Designing a minibinder against a Nudix hydrolase domain-containing protein

The target is a Nudix hydrolase domain-containing protein from the Microgenomates group.

Target sequence: MKSSASALICWGEKILLFHRDDIPTIPDPDCWQLPGGGIEDGETPEIAVRRELTEEVSFAPAGLKFLVELKRPDQSGLSSFVYYVQVNDEEAERFKHGPGEGQEIRFFTLDEARELKLSTGLRRRMDDGLIPLLREAMRTGKFEEVTKVLNE

Starting binder sequence: VSASSLSRQSRKILRKAYQAARYLVRAGISDPRARRYFARVFRSAVRYFEEEGFEDVARRVEADYERLGEGLGEDAERIIDDALRRYLGE

This is the structural model for those sequences.
């Protein structure tokens, strides 16, 4: 098992999601999740998230910022690192699905995202109240409060 | 185009396609979930290699797609193994 790094990429009132492959041998098959993946040996979380964005969505925005490190509740000592960025229209058009992983990428409003088949972790966060906090963060540009639902 | 000249992304695309084929073989050619995944992945792979100018790879992948979609049984495993060996050294 590996620690992971993922990115909350916001464009206006939408977030970019990644549609996982539909094969039963992987975790959360056919689910939508934040773009991201496992941290490889020798990588920092930031290097890993930028590599995964390059591979999955063909663009790693320069403005990515660290948001939070979430300790996994098991005994592994592993973490999930979350980064965020708000992109402008020009940047938003640069994202293209990298077909080596996943089925597609797409921007969704938060209300649309709630209705998707989400990965286990993202579904739990949505159920725990992520959407109101994220909607406010996307409107104000201040993301600190979003971490309150991520720590649970 | 040889395996040594393929980018990391190209290699991932080929691995994904032929693993989808192996899933189709094991699930059975008539399984709708396996067939949809197989078709989607191969169509994407062919398009990618055509757009990148790797015509020989695109033609081979497309030919393998057609043969594998017809349910070749034990020949299907050989087609998959040959492709993985050719492009990925596996």
């Amino acid at each position: 098992m590996k620690s992971s790094a993922s990115a909350l990429i916001c464009w206006g009132e939408k977030i970019l999601l990644f549609h996982r492959d539909d094969i039963p041998t992987i975790p959360d098959p056919d689910c939508w999740q934040l773009p991201g993946g496992g941290i490889e040996d020798g990588e920092t979380p930031e290097i890993a998230v930028r590599r995964e964005l390059t591979e999955e969505v063909s663009f790693a925005p320069a403005g990515l910022k660290f948001l939070v490190e979430l300790k996994r509740p098991d005994q592994s000592g592993l973490s999930s690192f979350v980064y965020y960025v708000q992109v402008n229209d020009e940047e938003a058009e640069r994202f293209k699905h990298g077909p080596g992983e996943g089925q597609e990428i797409r921007f969704f409003t938060l209300d649309e995202a709630r209705e998707l088949k989400l990965s286990t972790g993202l579904r739990r966060r949505m159920d725990d109240g992520l959407i109101p906090l994220l909607r406010e963060a996307m409107r104000t540009g201040k993301f600190e409060e979003v971490t309150k639902v991520l720590n649970e | 185009v040889s395996a040594s000249s393929l980018s990391r992304q190209s290699r991932k695309i080929l691995r994904k396609a032929y693993q989808a084929a192996r899933y189709l073989v094991r699930a059975g050619i008539s399984d709708p979930r396996a067939r949809r995944y197989f078709a989607r992945v191969f169509r994407s792979a062919v398009r990618y290699f055509e757009e990148e100018g790797f015509e020989d790879v695109a033609r081979r992948v497309e030919a393998d797609y057609e043969r594998l979609g017809e349910g070749l049984g034990e020949d299907a495993e050989r087609i998959i193994d040959d492709a993985l060996r050719r492009y990925l050294g596996e």

All the structures and effects that follow come from computation, and none has been measured in an experiment.

We begin with I13V, S44A and Y48W in the binder, and computed binding stays about level. Position 13, on the first helix, and position 48, on the second, both rest against the target's P99, and they still do as a smaller valine and a larger tryptophan. Position 44 has no lasting contact either way. The proline seems to accept nonpolar neighbours of different sizes. We keep the starting design.

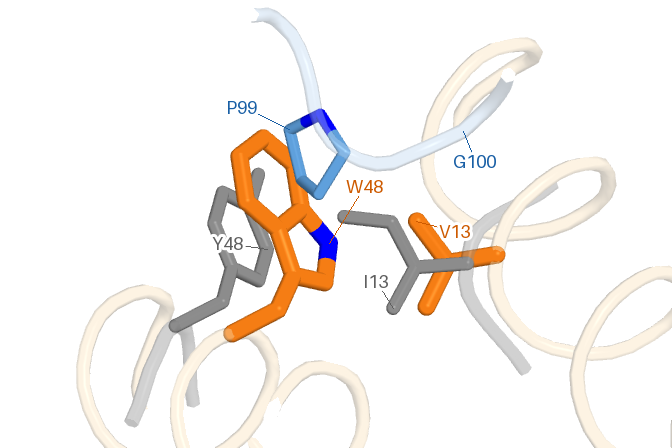
Binder mutations I13V and Y48W beside target P99 and G100, with old side chains in gray, new ones in orange and target residues in blue. Only one of the repeated predictions is pictured each time, with dashes for its possible hydrogen bonds; only those that persist from model to model count as bonds in the text.

Round two makes K12Y, Y37R and R40N, which together are predicted to impair binding. Before the change, K12 forms salt bridges with the target's E55 and E101, Y37 lies against its D21 and I23, and R40 leans on its Q103. Afterwards the model cannot place the binder reliably. Losing a positive charge between acidic residues is a plausible cause, though any of the three could contribute.

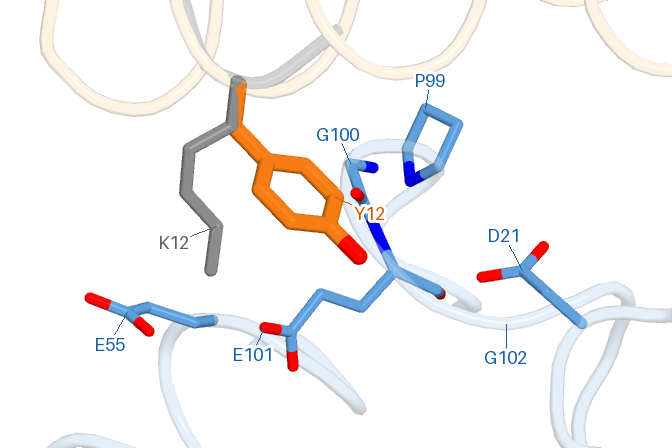
K12Y, laid onto the earlier pose, near target E55, E101 and D21.

Next come Q9R, K16Y and L84Y, and computed binding goes up. Q9 only grazes the target, whereas R9 lies along the target's E55 and hydrogen-bonds to the backbone of E55 and P99. Y16 gives up the lysine's salt bridge with target D21 and its backbone hydrogen bonds, but stays against G100 and E101 and hydrogen-bonds to E101. Y84, on the fourth helix, makes no lasting contact. The closer grip at position 9 may explain the gain, but it is not tested alone. All three mutations go forward in the best design so far.

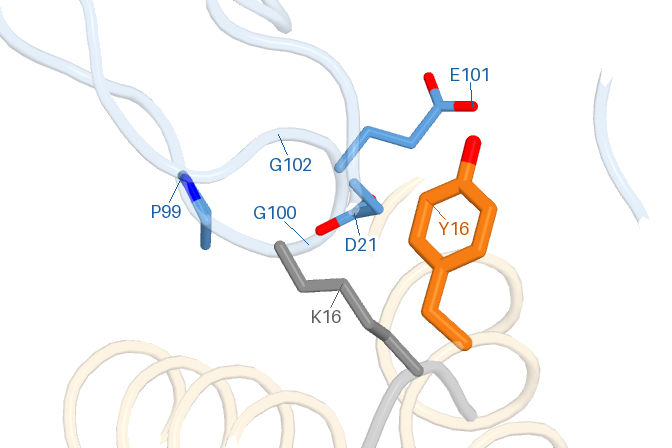
K16Y beside target D21 and the loop from P99 to G102.

With R9E, Y16F and S44L, computed binding drops sharply, and no dependable complex emerges. R9E puts a negative charge where arginine met the target's E55. Y16F removes the hydroxyl available to target E101. S44, which by now touches target P99 and hydrogen-bonds to the G100 backbone, becomes a bulky leucine. Repulsion and crowding are both reasonable suspects.

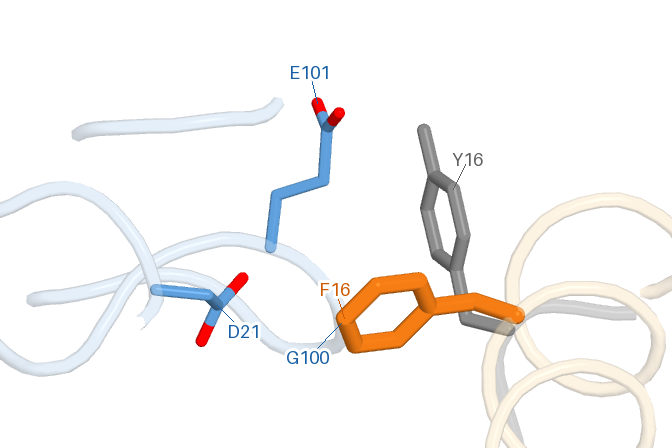
Y16F, laid onto the earlier pose, with target D21, G100 and E101.

The fifth round, R9Q with I13V and S44A, comes out behind in the prediction. Q9 still touches the target's E55 but lacks the arginine's backbone hydrogen bonds, and A44 loses the serine's bond to target G100. V13 keeps its contact with target P99. Since I13V and S44A were part of a neutral set earlier, suspicion falls on position 9, although the surrounding design has changed.

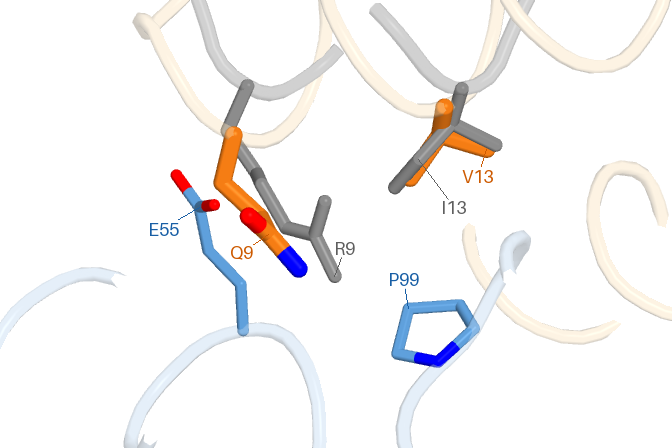
R9Q and I13V next to target E55 and P99.

R8H, R22E and S44K are expected to hurt a great deal. R8 had a salt bridge with the target's E40, which a shorter, mostly uncharged histidine is unlikely to keep. R22 had no regular partner on the target. Lysine at 44 puts a long chain where a small serine fitted against target P99 and G100. The binder's position becomes uncertain, so these explanations remain inferences.

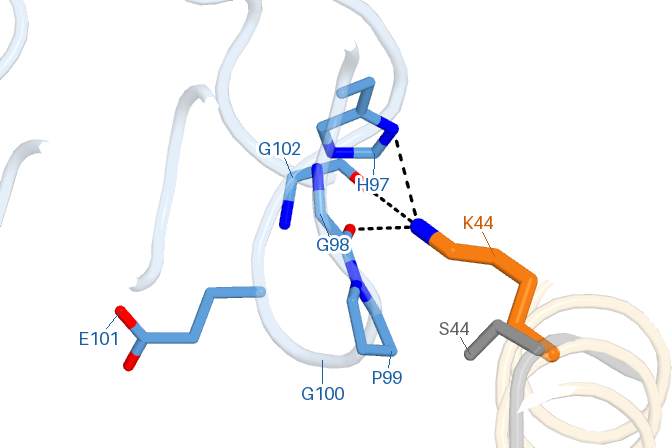
S44K beside the target loop from H97 to G102.

Now we try R9F, K12Y and Y23F, and the binder is much less likely to bind, by the model. Both R9 and K12 had engaged the target's E55, and aromatic rings can replace neither their charge nor their flexibility. Y23F is milder, keeping the ring that lay against target I23 and P24. No trustworthy arrangement is found, perhaps because this acidic patch has lost too much positive charge.

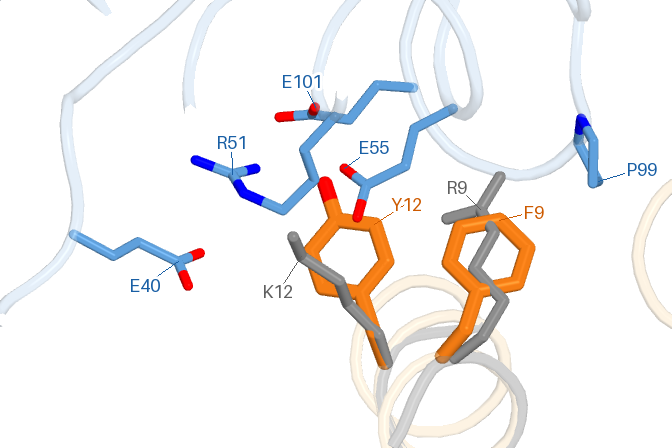
K12Y and R9F, laid onto the earlier pose, with target E40, R51, E55, P99 and E101.

Round eight combines R9L, Y16K and V41R, and is predicted to improve binding. V41, on the second helix, hardly reached the target's G100. R41 forms a salt bridge with target D21, lies along G100 and E101, and hydrogen-bonds to the G102 backbone. Arginine suits such a site, offering a long chain to lay against the loop and a charged tip rich in hydrogen-bond donors. The restored K16 pairs with target E101. L9 loses the backbone hydrogen bonds but stays against target E55, while the binder's R8 regains a salt bridge to it. So position 9 need not be charged. R41 looks like the main gain, though the credit cannot be separated, and all three are kept.

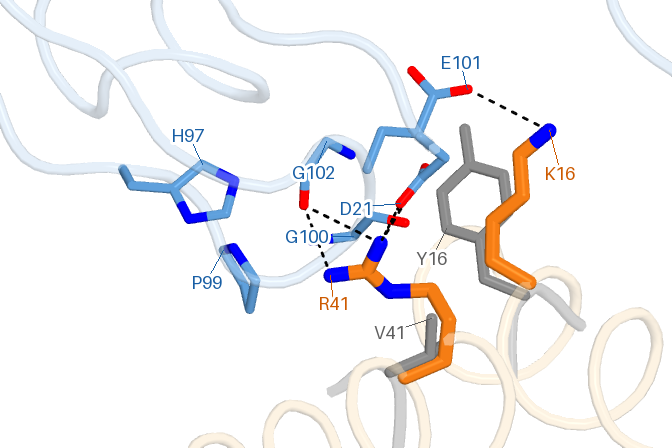
V41R and Y16K with target D21, H97 and the stretch from P99 to G102.

R8K, R33W and R40Y fall far behind in the prediction, leaving no reliable complex to inspect. R8 had bridged the target's E40 and E55, and lysine keeps the charge with less reach. R33 had paired with target D22 and lain along I23 and P24, while R40 met Q103. Large rings at these two positions remove positive charge and may fit the surface poorly.

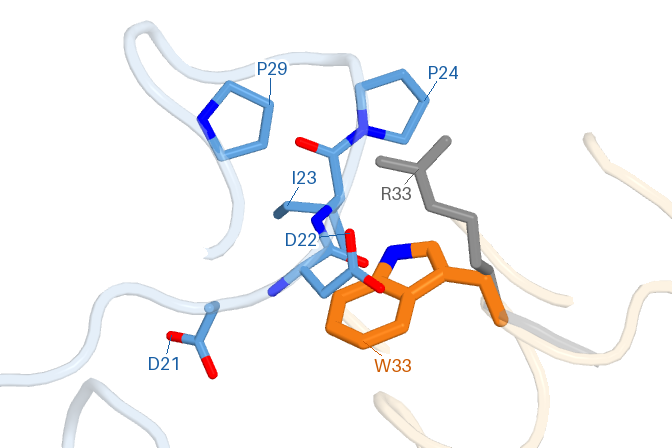
R33W, laid onto the earlier pose, near target D21, D22, I23 and P24.

In round ten, Y23I, R33E and R41Y send computed binding steeply down. The model again fails to settle on a placement, but we can see what is given up. Position 23 loses the ring that covered target I23 and P24. R33E turns a partner of target D22 into a like charge, and R41Y removes the salt bridge to target D21. These neighbouring aspartates probably need positive partners.

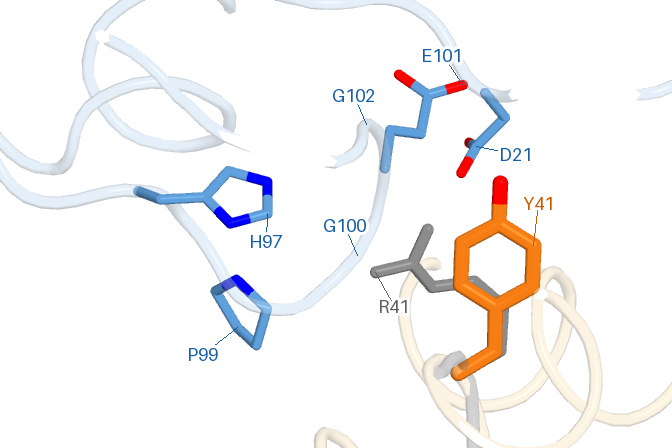
R41Y, laid onto the earlier pose, with target D21 and the loop around G100.

We move to R8D, K12R and R40H, which are predicted to impair binding severely. D8 loses the arginine's salt bridges to target E40 and E55 and makes no lasting contact. R12 now pairs with those glutamates, but leaves target E101 and sits near the target's positive R51. H40 still touches target Q103 and adds a hydrogen bond to the G102 backbone, while the binder's R41 loses its bridge to target D21. It appears that one basic residue here cannot do the work of both R8 and K12.

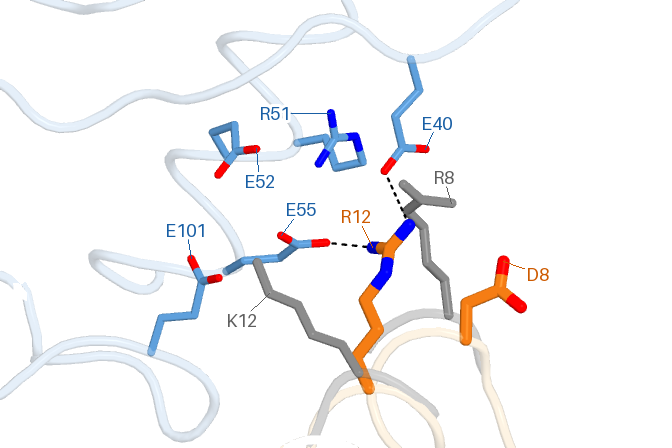
K12R and R8D among target E40, R51, E52, E55 and E101.

S10D, I13V and P32E come next, and they come out ahead in the prediction. Positions 10 and 32 have no lasting target contact before or after, and V13 touches target P99 as isoleucine did. Nearby, L9 gains contact with that proline, S44 eases off it, and R40 adds a hydrogen bond to target Q103. These shifts do not clearly explain the gain, and I13V has already appeared in rounds without one. The three mutations join the best design so far.

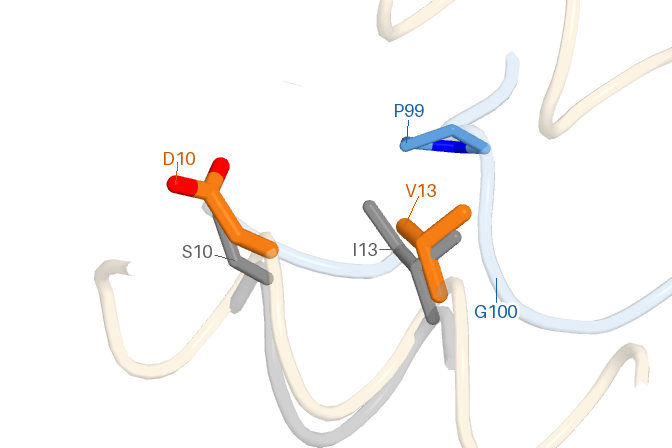
I13V and S10D, with target P99 and G100.

Round thirteen brings Y37E, R40Q and R41Y, and the binder becomes far less likely to bind, by the model. Y37 had covered the target's D21 and I23, R40 had hydrogen-bonded to its Q103, and R41 had linked D21 to the loop around G100. The variant has no convincing bound position. It adds an acid beside target D21 while removing that residue's positive partner, which is probably a poor exchange.

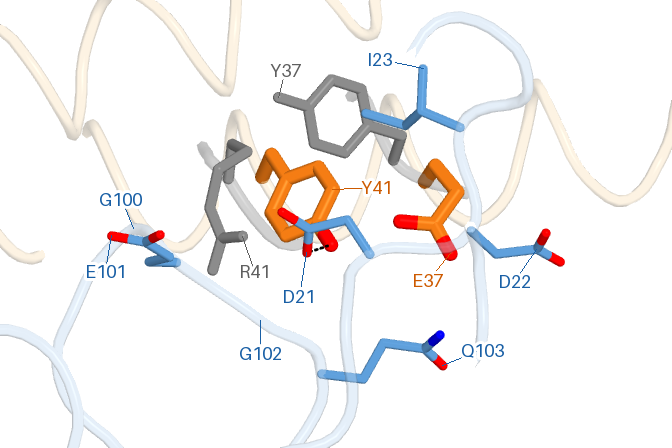
R41Y and Y37E near target D21 to I23 and G100 to Q103.

With Q19E, S44A and Y48W, computed binding is essentially unchanged. Position 19 stays clear of the target. A44 gives up a hydrogen bond to the backbone of target P99, W48 rests on that proline as tyrosine did, and R41 picks up a bond to the target's G100 backbone. The serine's hydrogen bond seems dispensable here. These mutations are not kept.

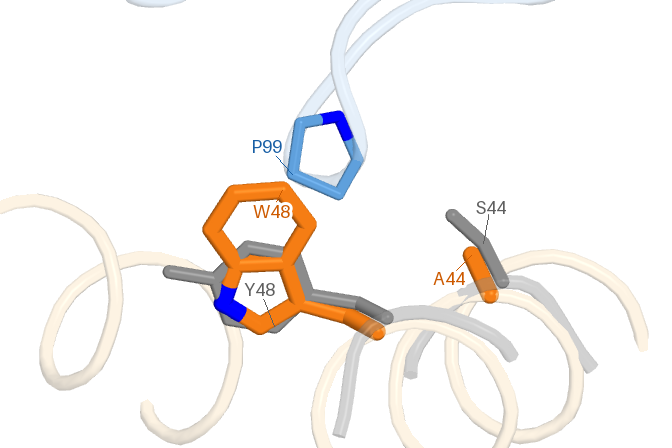
Y48W and S44A beside target P99.

K16Q, R40L and R41K are expected to hurt. Q16 still lies against target G100 and E101, but without the salt bridge. L40 touches target Q103 but cannot hydrogen-bond to its side chain. K41 keeps the bridge to target D21 and still bonds to the loop backbone, yet loses the arginine's close fit along G100 and E101. Staying in contact, it seems, does not make up for lost charge and hydrogen bonding.

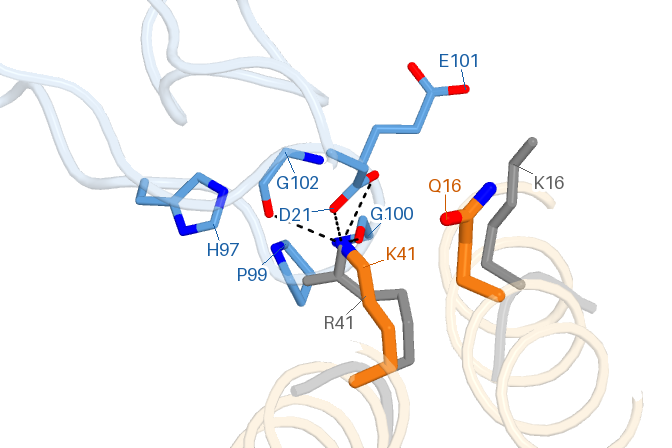
R41K and K16Q with target D21 and the loop around E101.

The binder mutations A3P, E52Q and R86A leave computed binding about where it was. They sit in the opening loop, the second helix and the fourth helix, and none has a lasting target contact in either form. That fits the neutral result, and we set them aside.

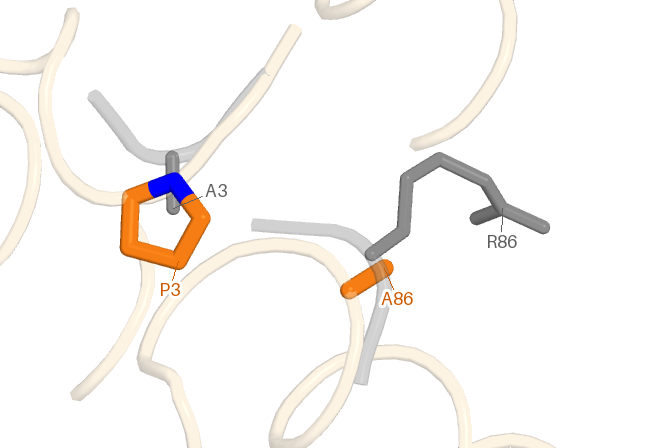
A3P and R86A, with no target residue close enough to draw.

Under L9Q, V13A and R41E, computed binding goes down a long way, and the model loses any firm placement. L9 and V13 had both pressed against the target's P99, and they become polar and smaller, respectively. R41E sets a negative charge between target D21 and E101. That reversal is the most obvious suspect, though thinner cover on the proline may add to it.

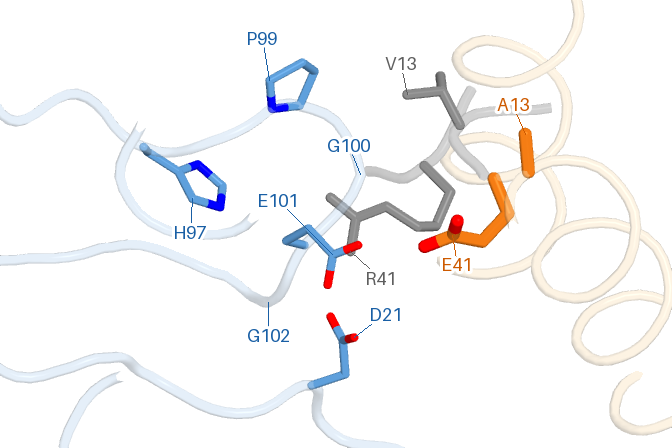
R41E and V13A with target D21, P99 and the adjoining loop residues.

I29A, S30D and V57I make no real difference to predicted binding. The first two lie in the loop between the binder's first and second helices, and the other is in its third helix. None engages the target before or after, and they are not carried forward.

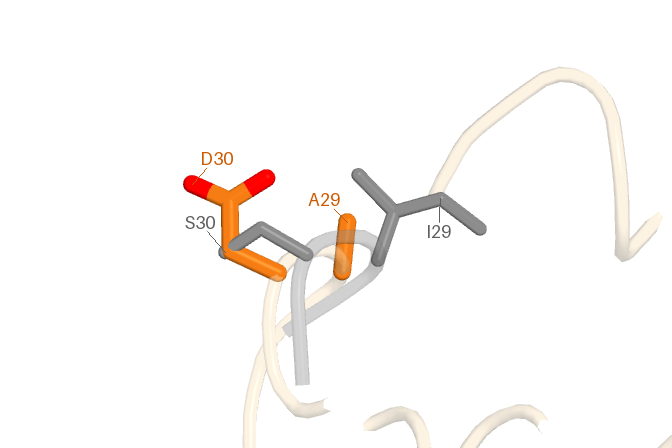
I29A and S30D, with no target residue near enough to show.

The best design overall is therefore the one from round twelve. It differs from the start by Q9L, S10D, I13V, P32E, V41R and L84Y, and its predicted binding is far better, with a confidently modelled interface.

Final binder sequence: VSASSLSRLDRKVLRKAYQAARYLVRAGISDERARRYFARRFRSAVRYFEEEGFEDVARRVEADYERLGEGLGEDAERIIDDAYRRYLGE

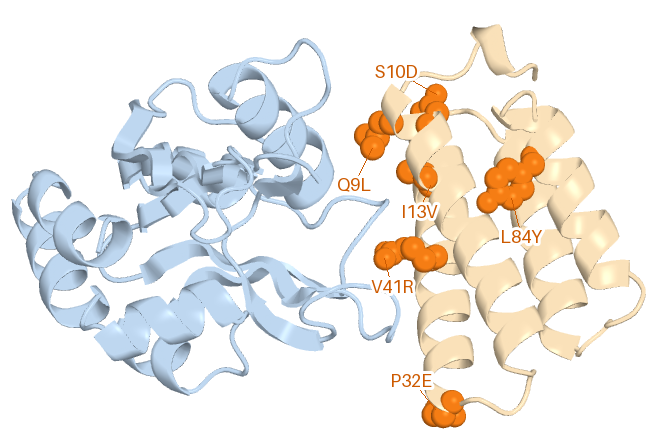
The final complex, with the target in pale blue, the binder in pale orange and the side chains that differ from the start as orange spheres.

So what does this target want? The predictions favor positive side chains along the binder's first two helices, facing the target's acidic residues. On the first helix, R8 pairs with target E40 and E55, K12 with E55 and E101, and K16 with E101, although tyrosine can also serve at 16. On the second, R33 and R36 meet target D22, R40 hydrogen-bonds to Q103, and R41 joins D21 to the loop around G100.

Around those charges, the predictions favor nonpolar cover for the target's P99, from L9, valine or isoleucine at 13, and an aromatic ring at 48, with a small residue at 44. Y23 covers target P24 and T25, and Y37 covers D21 and I23.

They disfavor acids at binder positions 8, 9, 33, 37 and 41, aromatic replacements for K12, R33, R40 or R41, and long side chains at 44. Because the mutations always come in groups, these are patterns across rounds, and no single substitution has been tested alone.